Side-chain changes in a nanobody against a tetratricopeptide repeat protein

The target, a tetratricopeptide repeat protein from the Terrabacteria group (possibly one domain of it): MPGAATAIRLTRSALDGCALLGDRHREAALHNNLADLLHITGETDQAMEHLKRAVSLFADVGADEGPQPEVWKLVQW

The starting binder, a nanobody of 115 residues: QVQLQESGGGLVQPGGSLRLSCAASGSSFSSYDMGWYRQPPGKQREWVATILRKGGTGYADSVKGRFAISRDNAKNTVYLQMNDLKPEDTAVYYCNANRKGSNSWGQGTQVTVSS

Predicted complex (target, then binder):
Amino acid sequence: MPGAATAIRLTRSALDGCALLGDRHREAALHNNLADLLHITGETDQAMEHLKRAVSLFADVGADEGPQPEVWKLVQW
Amino acid sequence: QVQLQESGGGLVQPGGSLRLSCAASGSSFSSYDMGWYRQPPGKQREWVATILRKGGTGYADSVKGRFAISRDNAKNTVYLQMNDLKPEDTAVYYCNANRKGSNSWGQGTQVTVSS
């Protein structure tokens, strides 16, 4: 299984692809995943930036579909 | 499904204050984490503040020290006190109720900060 660094690299690559396609739901999910990965590796400031981006994107599309950011993280991370 | 209704928006001068309210319908209000988000003109909706069901609070950097979120579980209401308002605070403000498996939004209230 890929380690955290590999998972981060793959997730960033997938984010670049989503920007080209305009898939905002998938972009939000990738930001949320990246936030979790960065948090686990101790990159706290970057994790929070991606979490906020994910939250904003999910709020903007207005749907409850797919994995959503856990709101408590906005307070406790 | 929880229903949310925001109120208290309006036109205010820079440096002014407003208090937003969000009334929730339903008896389970105390089980939700409550939040405020805003959508500036032409921009994406962004997080502003959150109050957890147990009372912990968090704020976006742009509003820390100026905005205060609070909740009154007896009234099923969450508030956003907005002080020292700036033109960049102009947005539609949305109330959010969140818990595992449930995420609900209000219809929004307009806040306009303009000289």

The site was largely helical and had two parts. In one, the binder's framework residues Tyr37, Gln44, Arg45, Trp47 and Trp105 covered target Lys52, Arg53, Val55, Ala59, Asp60 and Leu74. In the other, the binding loops (CDRs) met the target's C-terminal stretch. Binder Thr50 and Leu52 of CDR2 lay against target Trp72, Val75 and Gln76, while binder Asn98 and Asn103 of CDR3 reached target Val71 and Gln68.

Every structure and outcome here was predicted by computation, and none came from an assay. Numbering is sequential along each chain and follows no antibody scheme. Each variant was made from, and compared with, the best binder so far, called the reference, which at first was the starting design.

1. The predicted outcome of Tyr32Phe/Gly56Asn/Gly58Leu for engagement of the target was a large loss. Binder Tyr32 in CDR1 had made no lasting contact, and both CDR2 glycines had only grazed target Val75. The variant had no reliable placement on the target. Side chains may have crowded the glycine positions, but no single change could be blamed.

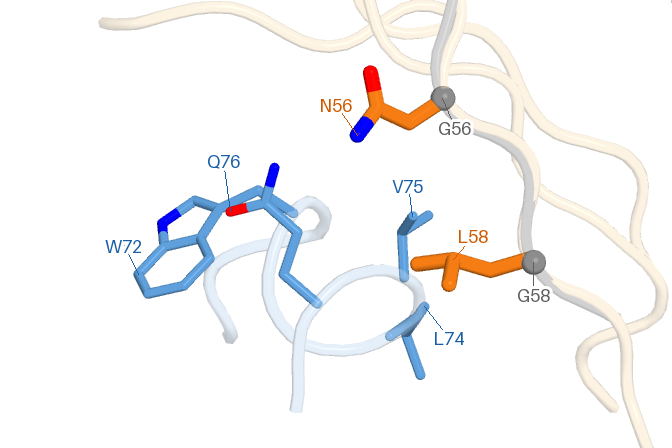
Gly58Leu and Gly56Asn near target Trp72, Leu74, Val75 and Gln76, with old side chains gray, new ones orange and target residues blue. Here and below, any dashes link polar atoms that lie close in one sampled model; a bond that most other predictions lack is treated as absent in the text.

2. Computationally, the binder carrying Leu52Pro/Gly56Met/Asn98Thr bound far less favorably than the reference. No dependable complex emerged. The changes affected two packing points at once, CDR2 against target Trp72, Val75 and Gln76 and CDR3 against target Val71, so this variant alone could not locate the cause.

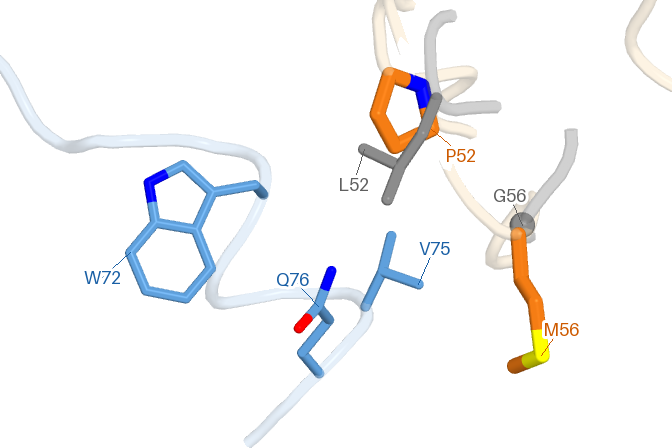
Leu52Pro and Gly56Met beside target Trp72, Val75 and Gln76.

3. Modelled binding under Thr50Phe was impaired. The threonine had rested on target Val75, whereas the phenylalanine lay against target Val71 instead. Although both valines offered a nonpolar surface, the ring was probably too bulky for this position.

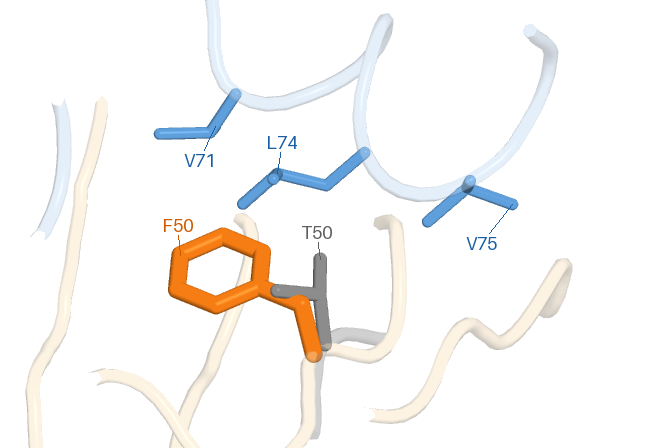
Thr50Phe with target Val71, Leu74 and Val75.

4. With Asp33Thr/Gly56Gln/Asn103His on the binder, predicted affinity fell far below the reference. Binder Asn103 had packed against and hydrogen-bonded to target Gln68, while the other two positions had only brushed target Trp72 and Val75. The variant found no convincing orientation, and the three effects could not be separated.

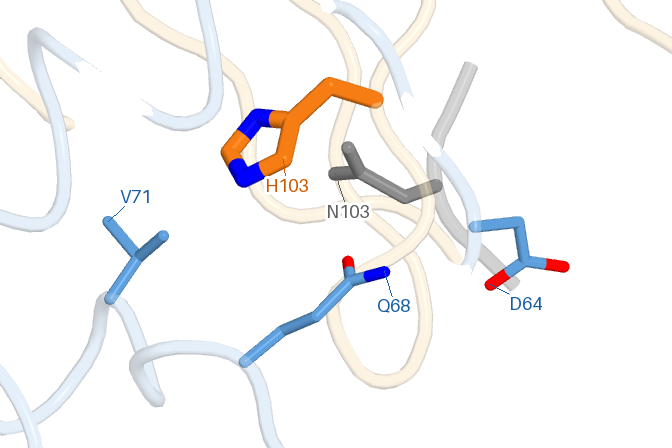
Asn103His with target Asp64, Gln68 and Val71.

5. For the Asn98Thr variant, binding was predicted to deteriorate sharply. The asparagine had packed against target Val71, and replacing it was enough to leave the complex undefined. Threonine branches close to the backbone and may have lacked the reach or shape needed here. This change could also account for the loss in variant 2.

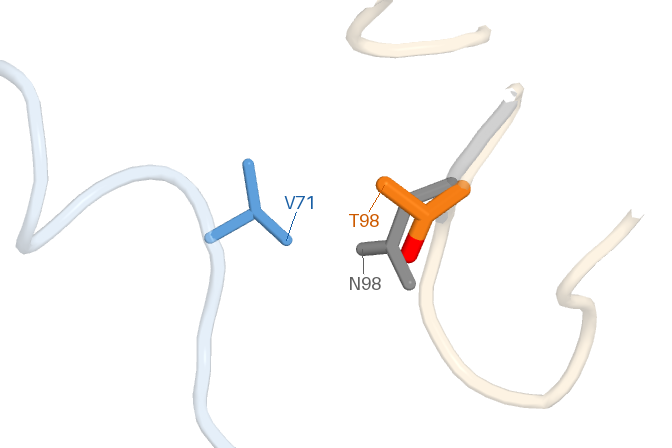
Asn98Thr next to target Val71.

6. The computed outcome of Asp33Tyr/Thr50Leu/Leu52Phe was a large loss of engagement. All three changes enlarged side chains that had faced target Trp72 or Val75, and no trustworthy binding arrangement remained. Crowding was a plausible cause, even against so hydrophobic a patch.

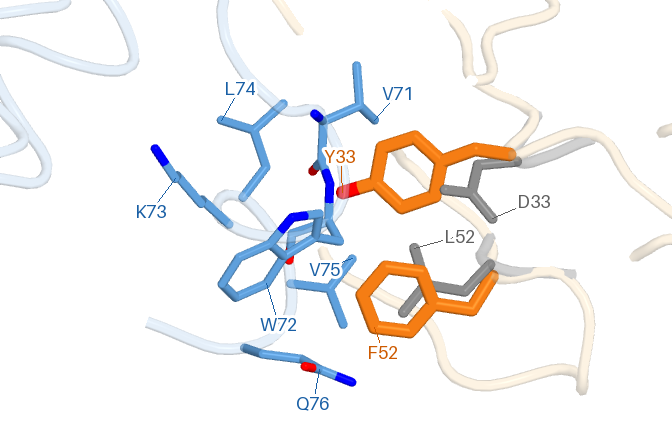
Leu52Phe and Asp33Tyr along target Val71 to Gln76.

7. Computationally, the binder carrying Leu52Tyr/Thr57Trp/Asn103Ser compared very unfavorably with the reference. Two large aromatics entered CDR2 near target Val75, and CDR3 gave up the amide that had bonded to target Gln68. Either could have mattered, but the variant could not be placed well enough to tell.

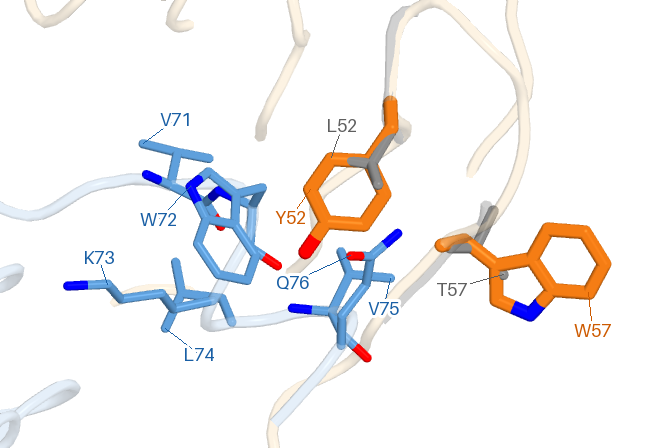
Leu52Tyr and Thr57Trp along target Val71 to Gln76.

8. Predicted binding under Phe29Val was severely impaired. Binder Phe29 in CDR1 had no persistent contact with the target, yet the variant lacked a reliable bound position. The contacts did not explain this result.

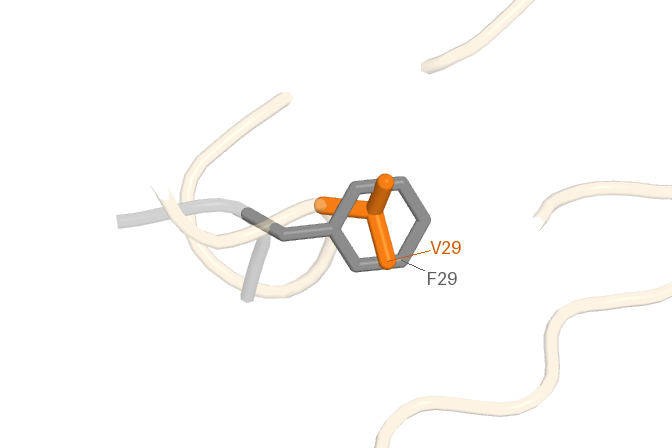
Phe29Val, with no target residue close enough to be drawn.

9. With Asp33Gly/Thr50Arg/Asn98Asp on the binder, computed affinity decreased greatly, and no clear complex formed in the model. Charged groups replaced neutral ones that had packed against target Val75 and Val71. Burying charge against valines is costly and may have contributed, although no change was isolated.

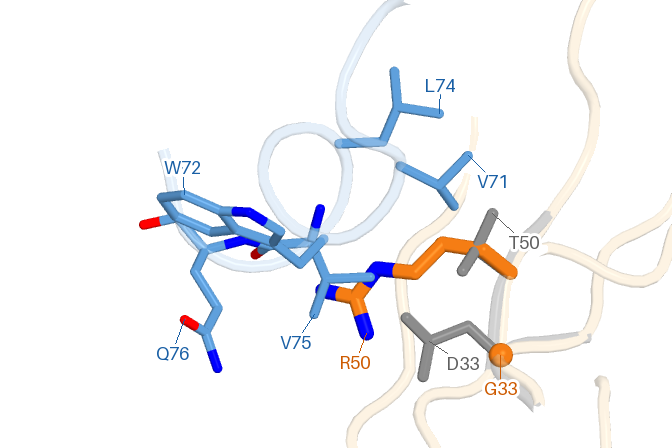
Thr50Arg and Asp33Gly with target Val71, Trp72, Leu74, Val75 and Gln76.

10. For the Leu52Pro variant, binding was predicted to persist about unchanged. Proline kept the packing against target Trp72 and Val75 but not Gln76, suggesting that a compact nonpolar side chain on those two hydrophobic residues sufficed. The change was not carried forward.

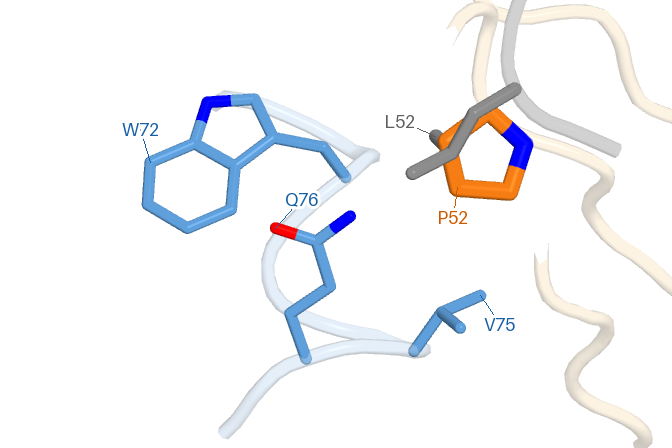
Leu52Pro against target Trp72, Val75 and Gln76.

11. The predicted outcome of Thr50Ala/Thr57Asn/Asn103Ser was essentially no change. Binder Ala50 and Ser103 kept only glancing contact with target Val75 and Gln68, respectively, and position 57 stayed peripheral. In possible compensation, binder Asp33 gained packing against target Val71, and binder Asn98 a hydrogen bond to that valine's backbone. The starting design remained the reference.

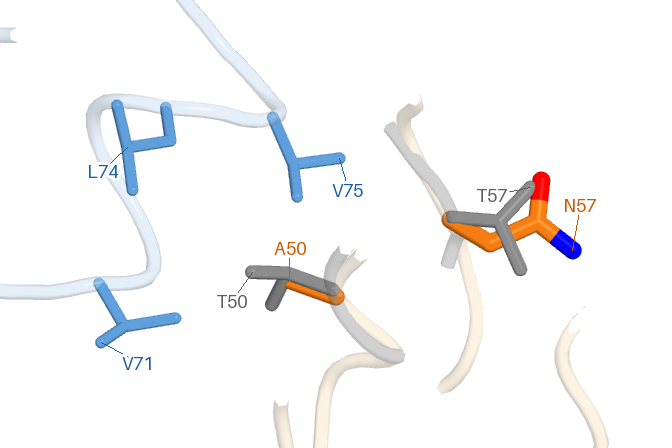
Thr50Ala and Thr57Asn with target Val71, Leu74 and Val75.

12. Computationally, the binder carrying Leu52Phe bound much less favorably than the reference. Leucine had fitted against target Trp72, Val75 and Gln76, whereas phenylalanine left no credible placement. Since proline had been tolerated, the ring's size or flat shape was the likely problem, as it may have been in variants 6 and 7.

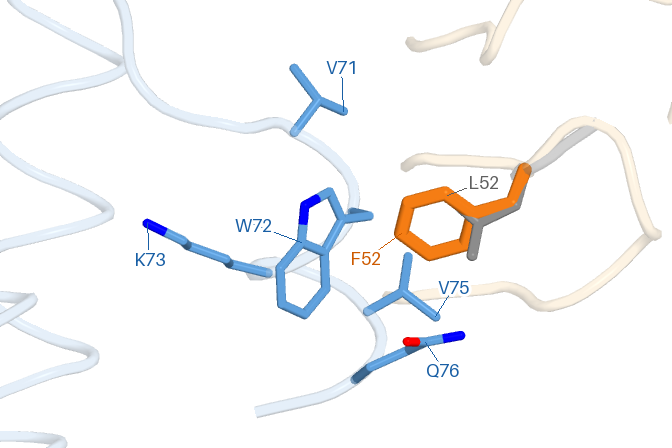
Leu52Phe near target Val71, Trp72, Val75 and Gln76.

13. Modelled binding under Phe29Val/Asn98Leu/Ser102Thr was improved, and this variant became the reference. Where binder Asn98 had packed only against target Val71, Leu98 spanned target Gln68, Pro69 and Val71, a surface that probably suited its larger nonpolar side chain. Binder Thr102 made a backbone hydrogen bond to target Gln68 where the serine had no stable contact, and binder Asp33 settled onto target Val71. Binder Val29 stayed out of contact, and why a change so damaging alone was tolerated here was unclear. The credit belonged to the three changes together.

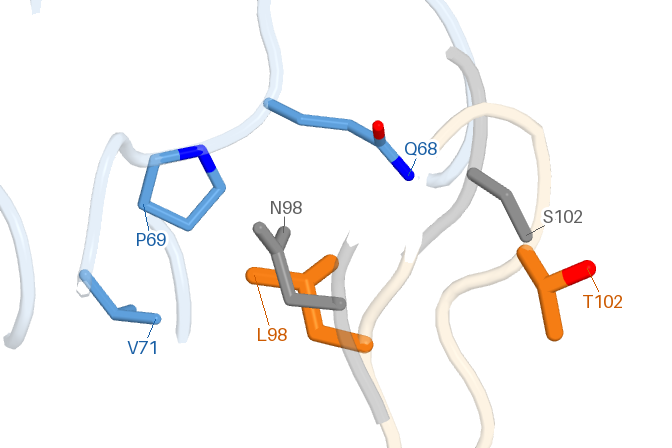
Asn98Leu and Ser102Thr with target Gln68, Pro69 and Val71.

14. With Arg99Glu on the binder, predicted affinity dropped far below the new reference. The CDR3 arginine had only skimmed target Gln68, yet the variant had no well-defined complex. Charge reversal might have mattered, but the contacts gave no explanation.

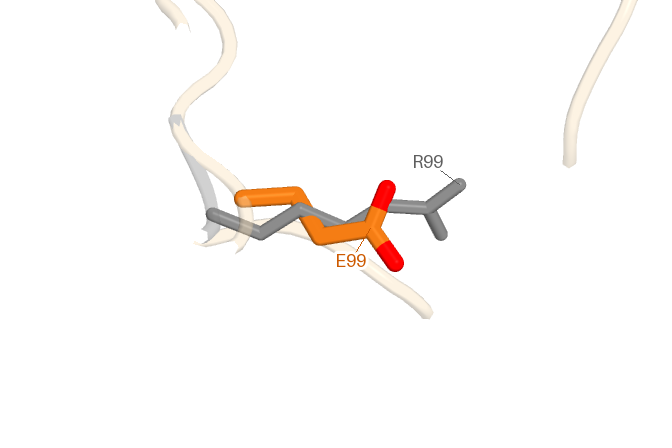
Arg99Glu, with no target residue near enough to be shown.

15. For the Leu52Asn/Arg99Ser/Asn103Ser variant, binding was predicted to deteriorate. Binder Asn52 held target Val75 but lost Trp72 and Gln76, as might be expected of a polar replacement for leucine. The two serines made little or no contact, and binder Leu98 and Thr102 lost their hold on target Gln68. Binder Gln44 also traded its hydrogen bond to target Arg53 for packing against target Arg24. The cost may have been shared among these losses.

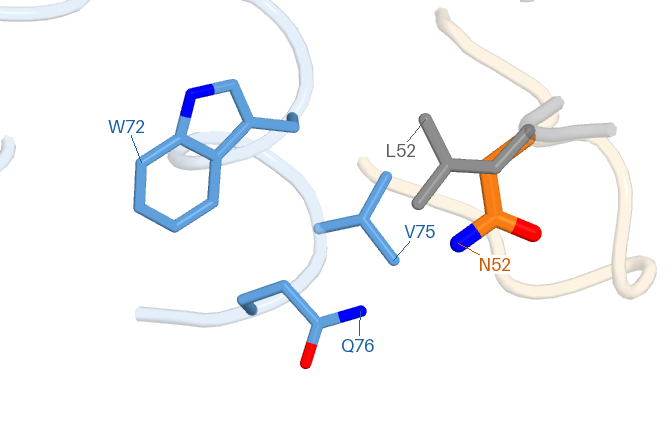
Leu52Asn against target Trp72, Val75 and Gln76.

16. The computed outcome of Arg99Leu was a large loss of engagement. Like glutamate, neutral leucine left the binder without a dependable orientation, so an added negative charge could not be the whole explanation. The arginine seemed to matter beyond its faint contact with target Gln68, perhaps by shaping CDR3.

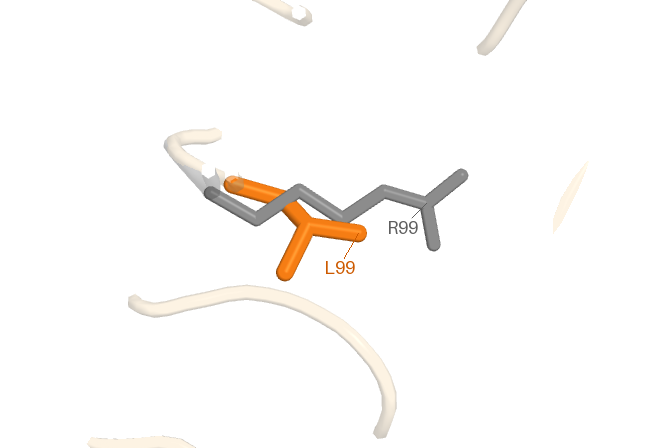
Arg99Leu, with no target residue close enough to appear.

17. Computationally, the binder carrying Leu52Ile bound more favorably than the reference, and replaced it. Isoleucine packed against the same target residues, Trp72, Val75 and Gln76, while binder Gln44 lost its hydrogen bond to target Arg53. The contacts did not account for the gain, though the different branching may have given a snugger fit.

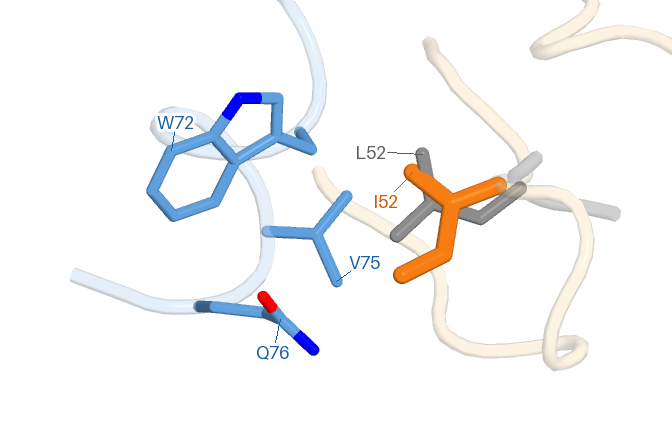
Leu52Ile against target Trp72, Val75 and Gln76.

18. Predicted binding under Asp33Asn/Ile52Leu/Leu98Asn was greatly impaired. Binder positions 33 and 52 kept their partners, but Asn98 merely brushed target Val71 where leucine had covered Gln68, Pro69 and Val71. Binder Thr50 also came off target Val71, and binder Thr102 lost its backbone bond to target Gln68. This suggested a role for Leu98, although the variant also undid the favorable Leu52Ile.

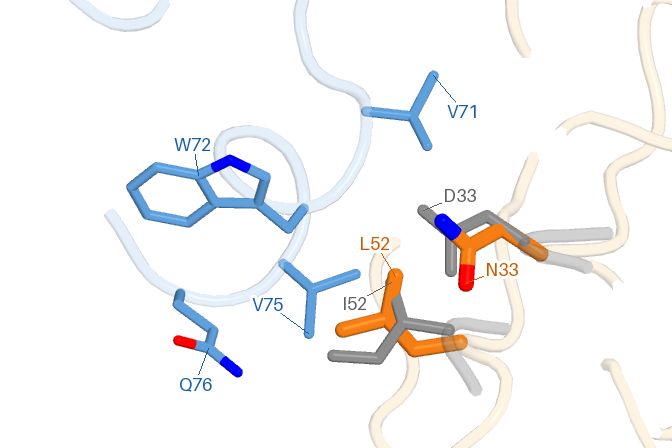
Ile52Leu and Asp33Asn with target Val71, Trp72, Val75 and Gln76.

The best design was variant 17, which carried Phe29Val/Leu52Ile/Asn98Leu/Ser102Thr. It was predicted to bind far better than the start, and its interface was modelled with confidence.

Its sequence: QVQLQESGGGLVQPGGSLRLSCAASGSSVSSYDMGWYRQPPGKQREWVATIIRKGGTGYADSVKGRFAISRDNAKNTVYLQMNDLKPEDTAVYYCNALRKGTNSWGQGTQVTVSS

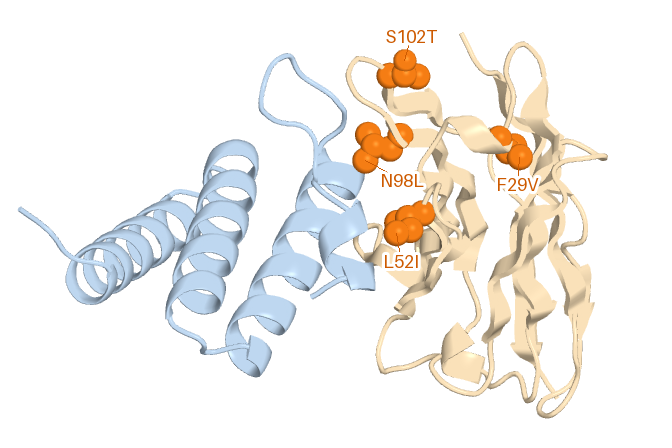
The whole final complex, with the target pale blue, the binder pale orange and side chains that differ from the start as orange spheres.

Against this target, the predictions favored a binder that used both framework and loops. The framework was never varied. Its aromatics Tyr37, Trp47 and Trp105 covered target Val55, Ala59 and Leu74, its Gln44 and Arg45 met target Asp60, and its Asp61 formed a salt bridge with target Lys52.

In the loops, the predictions favored medium-sized aliphatic side chains: isoleucine at binder position 52 against target Trp72, Val75 and Gln76, and leucine at 98 against target Gln68, Pro69 and Val71, the latter tested only together with binder Val29 and Thr102. They also favored a small residue at binder position 50 and keeping Arg99, whose backbone, like that of Thr102, bonded to target Gln68 in the final model. They disfavored aromatic bulk at 50 or 52, threonine at 98, and glutamate or leucine at 99. Phe29Val on its own was also disfavored, so a position with little target contact was not necessarily free to change.